The starting design is an 83-residue minibinder against the extracellular Cu-Zn superoxide dismutase of Caenorhabditis elegans.

Target sequence: EVIRARAYIFKAEAGKIPTELIGTIDFDQSGSFLKLNGSVSGLAAGKHGFHIHEKGDTGNGCLSAGGHYNPHKLSHGAPDDSNRHIGDLGNIESPASGDTLISVSDSLASLSGQYSIIGRSVVIHEKTDDLGRGTSDQSKTTGNAGSRLACGTIGTVEERILETTTASLPPVTQSQPIGSSSYYYSTFYLPIILYFLLSRIL

Starting binder: MATYTLDDAKTPSGAAAIVRDYYGSPAFIRNLSDEEYRVWQFIDSLFEELGRKPTDAEIEALLSESRRDLLLALARAALEAAS

Backbone model:
């Protein structure tokens, strides 16, 4: 079961493979709740639409990511609406100066199951998402959030050790560097770590 | 609905305009197949991203041949339904 993921967020570059990393978002699943924490730089002050898009392809200025992740074919809405896209995570808010901090909790998007968001993308938009409450037809489709400013693929990361079988595994600190000699010691400790883990499990 | 001809449905750009204008309601979206929905959803996003109708060249760069064929078919179906 996937309980952690990460997206490296790159600035959208029309007609190009993205190269400018502007931040990261870490995903943590706890039961039915998903927490997104991270930061990005370089966004204008104000609210920006913040969505999970269908595909993890970040090419063509994030356009290759496709539309909002919406496998149930529902209308665009706010995160607390029952009628919303799975990808509808609302807005993030950027301060007048400094990085945009991301701290989002959601009860619908998930890292596991039939509708997992793994391998899809996060997209940050130019404008405020009207949360399905605007007057135009696009309020129910895109939220009028405008162009795509940045995106990143949601990839798995190393899983936490599960409590039932490996809960007492020792901390992995043997490769902790203390200058260049620490690197040398890390090389020697890899077989010892495997031996230690096996002796604890068996 | 804007005045569209069958010739408009023969190009990707014309088909995109027809599809955008016709398939905007939640009830109609629910009737699309999964692949039709993906095509429609992308076309809708593309109009918003560009702030204008996409060109044939833009659509050809972003959609596979099979999805372009589906776009044309959706546009024809929309014209038939509106007549």
């Amino acid at each position: 079961e996937v309980i952690r993921a990460r997206a490296y967020i790159f600035k959208a570059e029309a007609g190009k493979i993205p190269t400018e990393l502007i931040g990261t978002i870490d995903f943590d699943q706890s039961g039915s709740f998903l927490k997104l924490n991270g930061s990005v730089s370089g966004l204008a002050a104000g609210k920006h639409g913040f969505h999970i898009h269908e595909k993890g392809d970040t090419g063509n200025g994030c356009l290759s990511a496709g539309g909002h992740y919406n496998p149930h074919k529902l209308s665009h809405g706010a995160p607390d609406d029952s009628n919303r896209h799975i990808g509808d995570l609302g807005n993030i808010e950027s301060p007048a100066s400094g990085d945009t901090l991301i701290s989002v909790s959601d009860s619908l998007a998930s890292l596991s199951g039939q509708y997992s968001i793994i391998g899809r993308s996060v997209v940050i938009h130019e404008k405020t998402d009207d949360l399905g409450r605007g007057t135009s037809d696009q309020s129910k489709t895109t939220g009028n959030a405008g162009s795509r400013l940045a995106c990143g693929t949601i990839g798995t990361v190393e899983e936490r050790i599960l409590e039932t079988t490996t809960a007492s595994l020792p901390p992995v600190t043997q490769s902790q560097p203390i200058g260049s000699s620490s690197y040398y010691y890390s090389t020697f400790y890899l077989p010892i770590i495997l031996y230690f883990l096996l002796s604890r499990i068996l | 609905m804007a005045t569209y001809t069958l010739d408009d449905a023969k190009t990707p750009s014309g088909a995109a305009a027809i599809v955008r204008d016709y398939y905007g309601s939640p009830a109609f979206i629910r009737n699309l197949s999964d692949e039709e929905y993906r095509v429609w959803q992308f076309i809708d996003s593309l109009f918003e991203e560009l702030g204008r109708k996409p060109t044939d060249a833009e659509i050809e760069a972003l959609l596979s041949e099979s999805r372009r064929d589906l776009l044309l078919a959706l546009a024809r179906a929309a014209l038939e339904a509106a007549s």

All structures and binding outcomes here are computed, and none has been measured.

The binder lays helix 4 across a target surface made mostly of loops. At one end, binder L32, D34 and Y37 gather around target K73. In the middle, binder R38 pairs with target E54, Q41 meets target G67 and H68, and W40 and D44 share target T141. At the other end, binder S45, E48 and E49 engage the target stretch from T142 to R148.

## Trial 1: F42L+E60R

Binder F42, on helix 4, rests against target L63 and G66, while E60, on helix 5, makes no lasting contact. Evaluated together, the two substitutions are predicted to help binding, and this design becomes the parent, the best so far on which later trials build.

L42 keeps only the G66 contact, and R60 stays off the target. Some packing is also lost elsewhere, including binder L46 against target L63. The contacts do not explain the gain, and neither substitution can be credited alone.

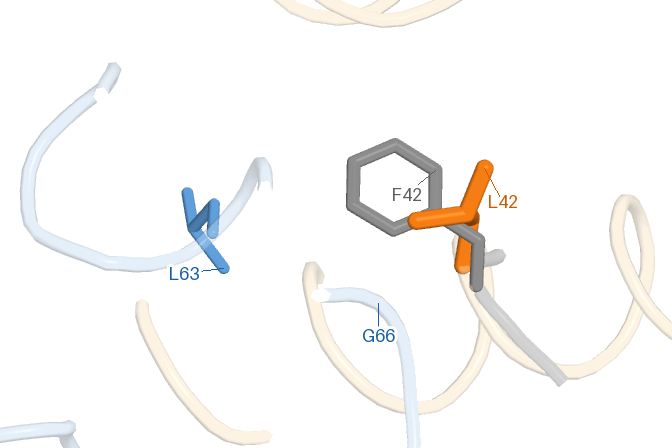
F42L beside target L63 and G66, with the old side chain in gray, the new one in orange and target residues in blue. These views use one predicted model apiece and draw its polar contacts as dashes; the text follows the consensus of the predictions, so the two can differ.

## Trial 2: E48N

Binder E48, on helix 4, hydrogen-bonds to target T142 and to the backbone of A145 and G146. According to the structural model, E48N greatly decreases binding, so the parent stays.

No reliable bound arrangement emerges. Asparagine is shorter than glutamate and uncharged, and probably cannot hold the same loop backbone.

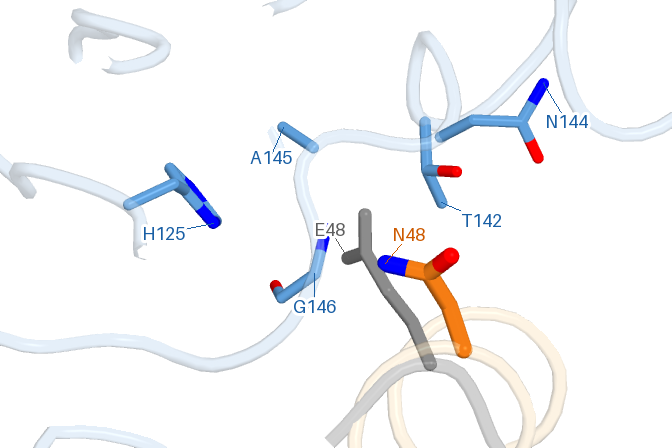
E48N with target H125, T142, N144, A145 and G146.

## Trial 3: E48S+A61L

Consider serine in place of the loop-binding E48, together with leucine at binder A61, which grazes target N60 from helix 5. The pair is predicted to hurt binding severely and is dropped.

The binder again cannot be placed with confidence. Losing the glutamate is the likely cause, given E48N, though the effect of A61L cannot be separated.

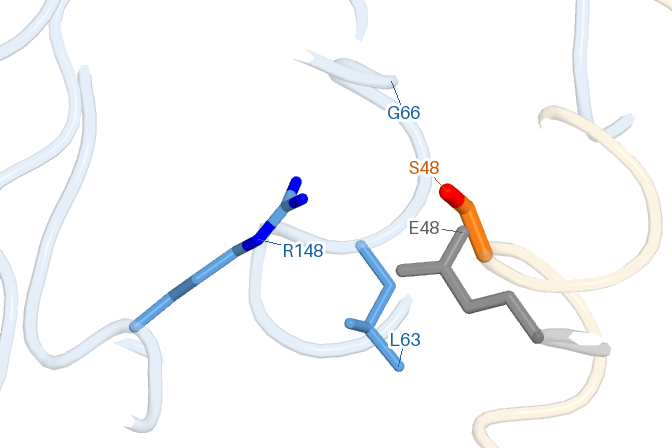
E48S, with the old binder laid onto the new pose and target L63, G66 and R148 drawn.

## Trial 4: G24P

Binder G24 lies in a loop that only brushes target D137 and T141. When binding is computed for G24P, it improves greatly, and the substitution joins the parent.

P24 has no persistent target contact, and binder E48 loses its hydrogen bond to target T142, so no new contact accounts for the gain. Proline restricts a backbone that glycine leaves flexible, and may hold the loop in a shape suited to binding.

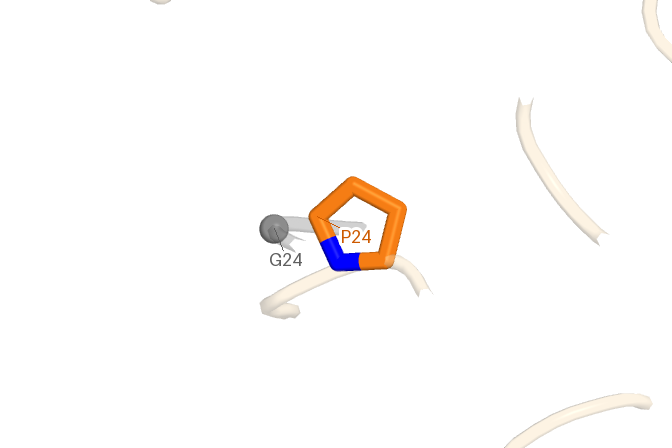
G24P in its binder loop, with no target residue near enough to draw.

## Trial 5: W40F

Binder W40, on helix 4, leans on target T141. The model indicates that W40F decreases binding, and the parent keeps tryptophan.

F40 still meets T141, and binder Y23 gains contacts with target Q138 and T141. These apparently do not compensate, perhaps because the larger indole covers this patch better than a phenyl ring.

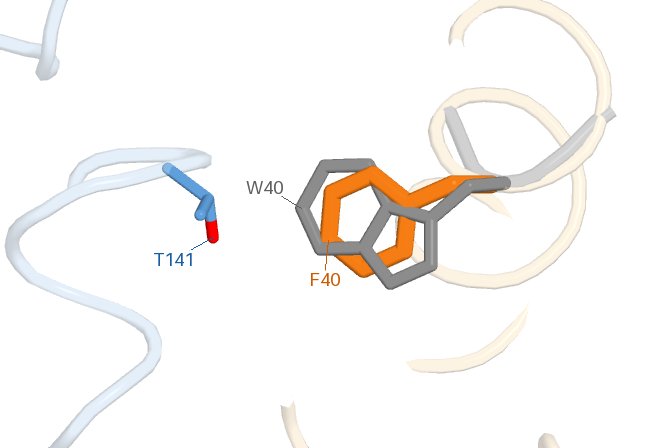
W40F beside target T141.

## Trial 6: R38H

Now take R38H, on helix 4, where the binder's arginine forms a salt bridge with target E54 but also lies near the positive K55. It is predicted to help binding slightly and is carried forward.

H38 hydrogen-bonds to E54 and rests against K55, while binder F47 picks up target Q138. A mostly neutral histidine plausibly keeps a polar link to the acid without repelling the lysine.

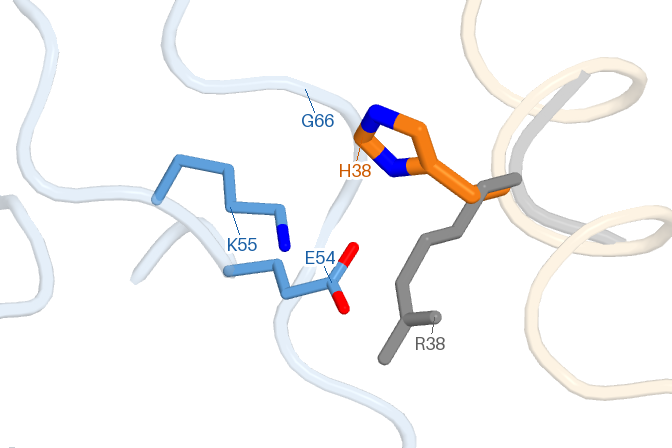
R38H with target E54, K55 and G66.

## Trial 7: H38N

The parent's H38 engages both target E54 and K55. On evaluation, H38N hurts predicted binding, so histidine remains.

N38 makes only glancing contact with either residue. Avoiding a positive charge therefore seems insufficient: the side chain probably also needs enough reach and surface to meet this pair.

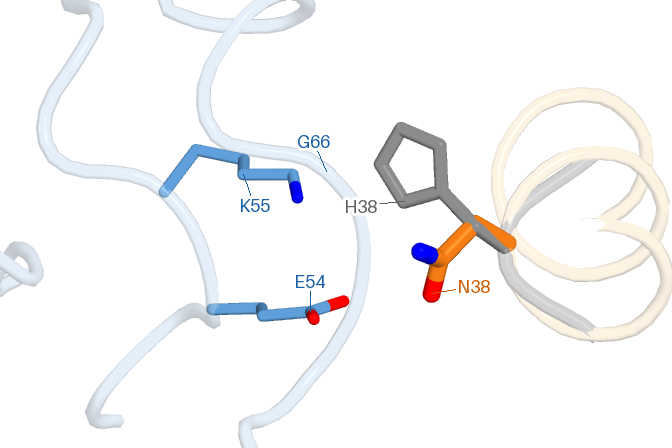
H38N with target E54, K55 and G66.

## Trial 8: L62I

Binder L62, on helix 5, is only in light contact with target N60 and L63 in the parent. In the structural model, L62I weakens binding, and it is not kept.

I62 has no stable contact with the target. Binder E49 loses its packing against target L63, and H38 shifts its packing from target K55 to E54. Isoleucine branches close to the backbone and may suit this helix less well, disturbing neighboring helix 4.

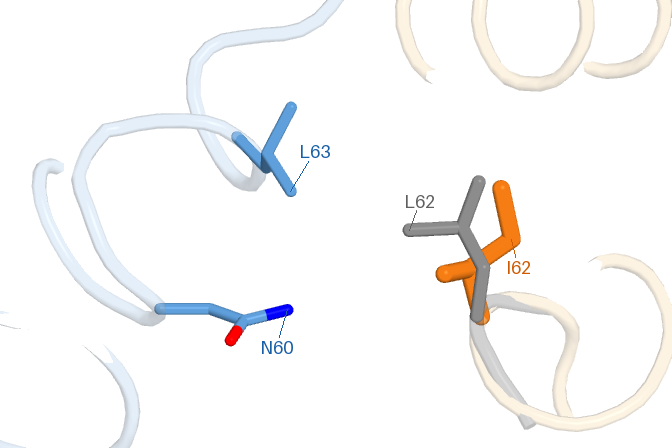
L62I with target N60 and L63.

## Trial 9: E48D

Let's turn to E48D. The parent's E48 lies against target T142, A145 and G146, and hydrogen-bonds to the backbone of the latter two. Aspartate is predicted to hurt binding badly, and glutamate stays.

D48 touches and hydrogen-bonds to T142 but misses the loop backbone, and binder S45 loses its bond to target R148. Since the charge is unchanged, reach appears to be essential, which also fits the shorter asparagine and serine.

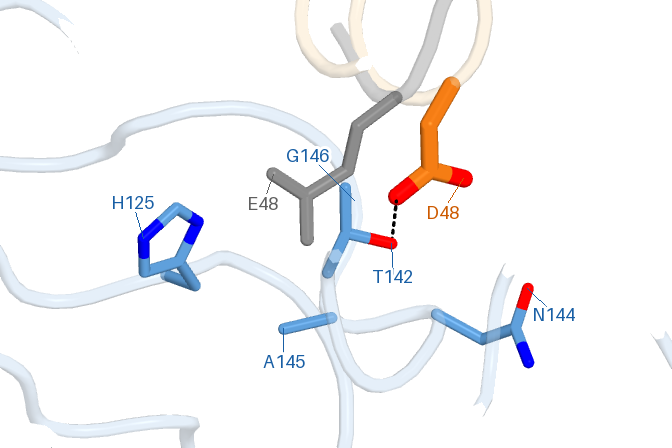
E48D with target H125, T142, N144, A145 and G146.

## Trial 10: Q41T

Binder Q41, midway along helix 4, sits on target G67 and hydrogen-bonds to the backbone of H68. Binding is computed for Q41T and comes out weaker, leaving the parent unchanged.

T41 only skims target E54 and G67, and binder E48 and E49 lose some packing. Threonine is polar, but probably too short to make the backbone bond.

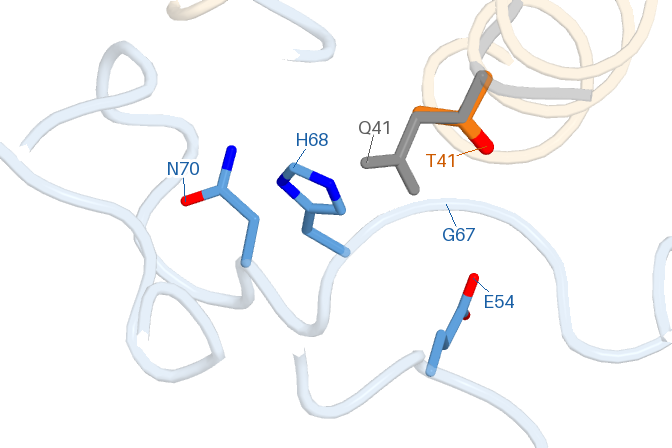
Q41T with target E54, G67, H68 and N70.

## Trial 11: D44L

Binder D44, on helix 4, hydrogen-bonds to target T141. According to the model, D44L decreases binding, so aspartate is retained.

L44 presses against T141, but its side chain cannot form a hydrogen bond. Despite new contacts elsewhere, binder Q41 loses its hold on target G67 and H68. The aspartate's bond may help set the position of the helix.

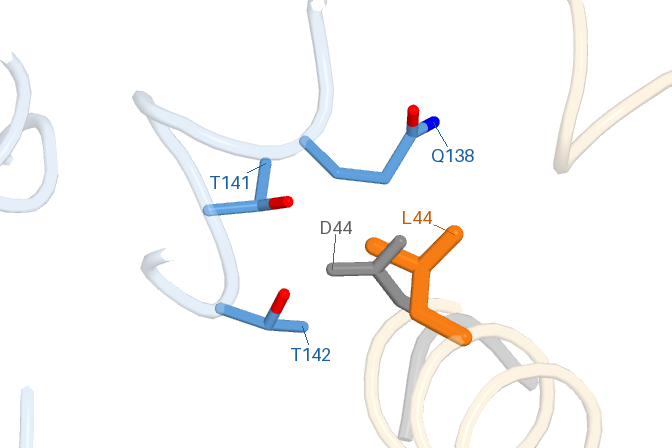
D44L with target Q138, T141 and T142.

## Trial 12: Y23T+L62H

Consider Y23T+L62H, which replaces a binder loop tyrosine resting on target D137 and the helix 5 leucine grazing target N60 and L63. The pair hurts predicted binding greatly and is discarded.

T23 keeps the D137 contact and adds a hydrogen bond, while H62 just brushes N60. Elsewhere, binder H38 loses its bond to target E54 and its contact with K55. Those losses may outweigh the new bond, but neither substitution can be singled out.

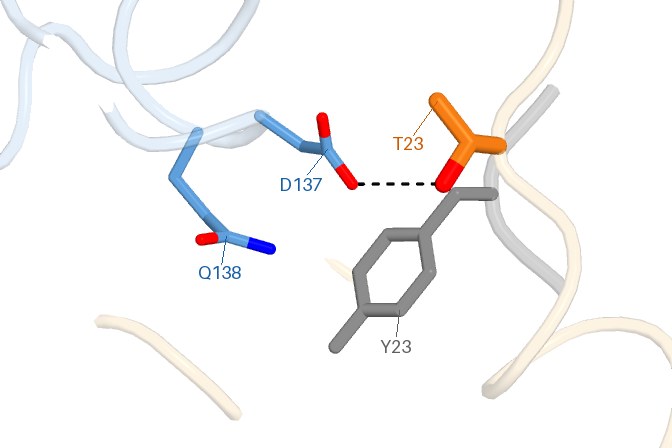
Y23T with target D137 and Q138.

## Trial 13: L32Y

Binder L32, in a loop, hydrogen-bonds through its backbone to target K73. Evaluating L32Y gives weaker predicted binding, and leucine stays.

The backbone bond survives, but binder Y37, H38 and F47 lose packing against target N70, K55 and Q138, respectively, while binder R20 and Y23 gain contacts. The bulkier ring may shift how the binder sits.

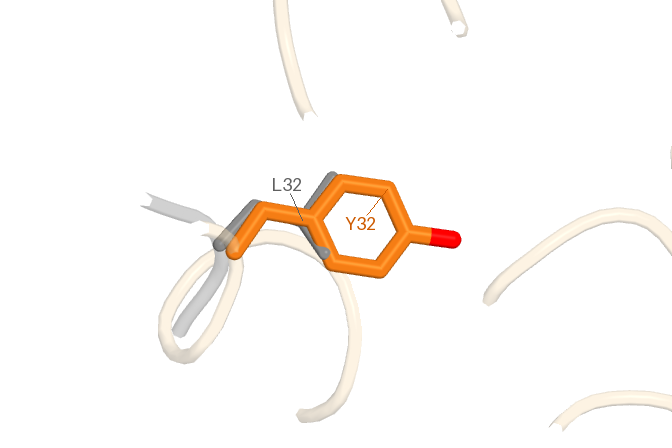
L32Y in its binder loop, with no target residue near enough to draw.

## Trial 14: Q41E

Binder Q41 uses its neutral side chain to cover target G67 and bond to the H68 backbone. The structural model has Q41E decreasing binding sharply, and the parent stands.

E41 bonds to the G67 backbone instead and brings a negative charge close to target E54. Binder H38 also loses its E54 bond and its K55 contact. Repulsion and the loss of the amide's hydrogen-bond donor are both likely contributors.

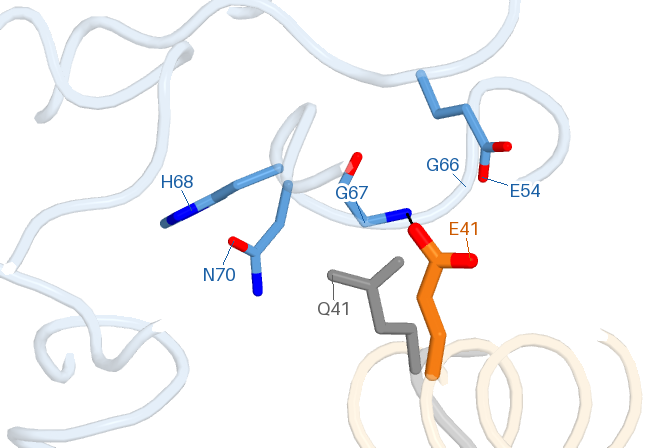
Q41E with target E54, G66, G67, H68 and N70.

## The resulting design and what the target favors

The best design is the parent from trial 6, which carries G24P+R38H+F42L+E60R. It is predicted to bind far better than the start, with a confidently modelled interface.

Final binder: MATYTLDDAKTPSGAAAIVRDYYPSPAFIRNLSDEEYHVWQLIDSLFEELGRKPTDAEIRALLSESRRDLLLALARAALEAAS

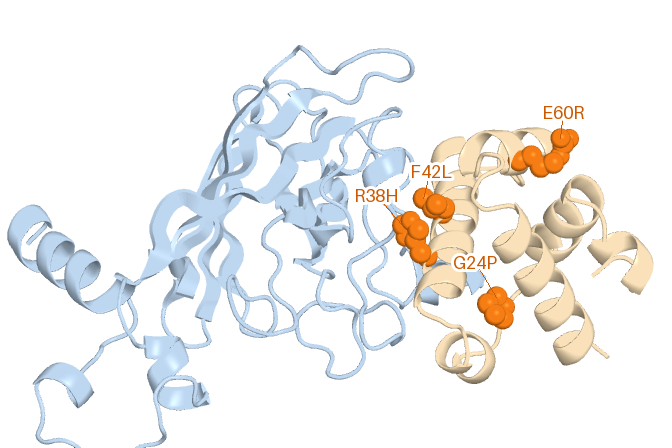
The final complex, with the target in pale blue, the binder in pale orange and side chains that differ from the start as orange spheres.

The predictions favor a helix whose polar side chains reach the backbone of the target's loops. The clearest preferences are binder glutamate at 48, for target A145 and G146, and glutamine at 41, for target G67 and H68. Against target T141, they favor a large aromatic at 40 and a hydrogen-bonding aspartate at 44. Beside target E54 and K55, histidine at 38 is slightly preferred to arginine and plainly to asparagine.

Binder D34 and Y37 at target K73 and N70, and S45 and E49 at target R148, complete the helix's main contacts, though none is varied here. Outside that helix, the predictions strongly favor proline at 24 over glycine, and leucine at 32 and 62 over the alternatives tried. L42 and R60 are supported only as a pair.

The changes predicted to cost binding, and best avoided, include shortening the side chains at 41 or 48, putting an acid beside target E54, shrinking the ring at 40, and trading the hydrogen bond at 44 for hydrophobic contact.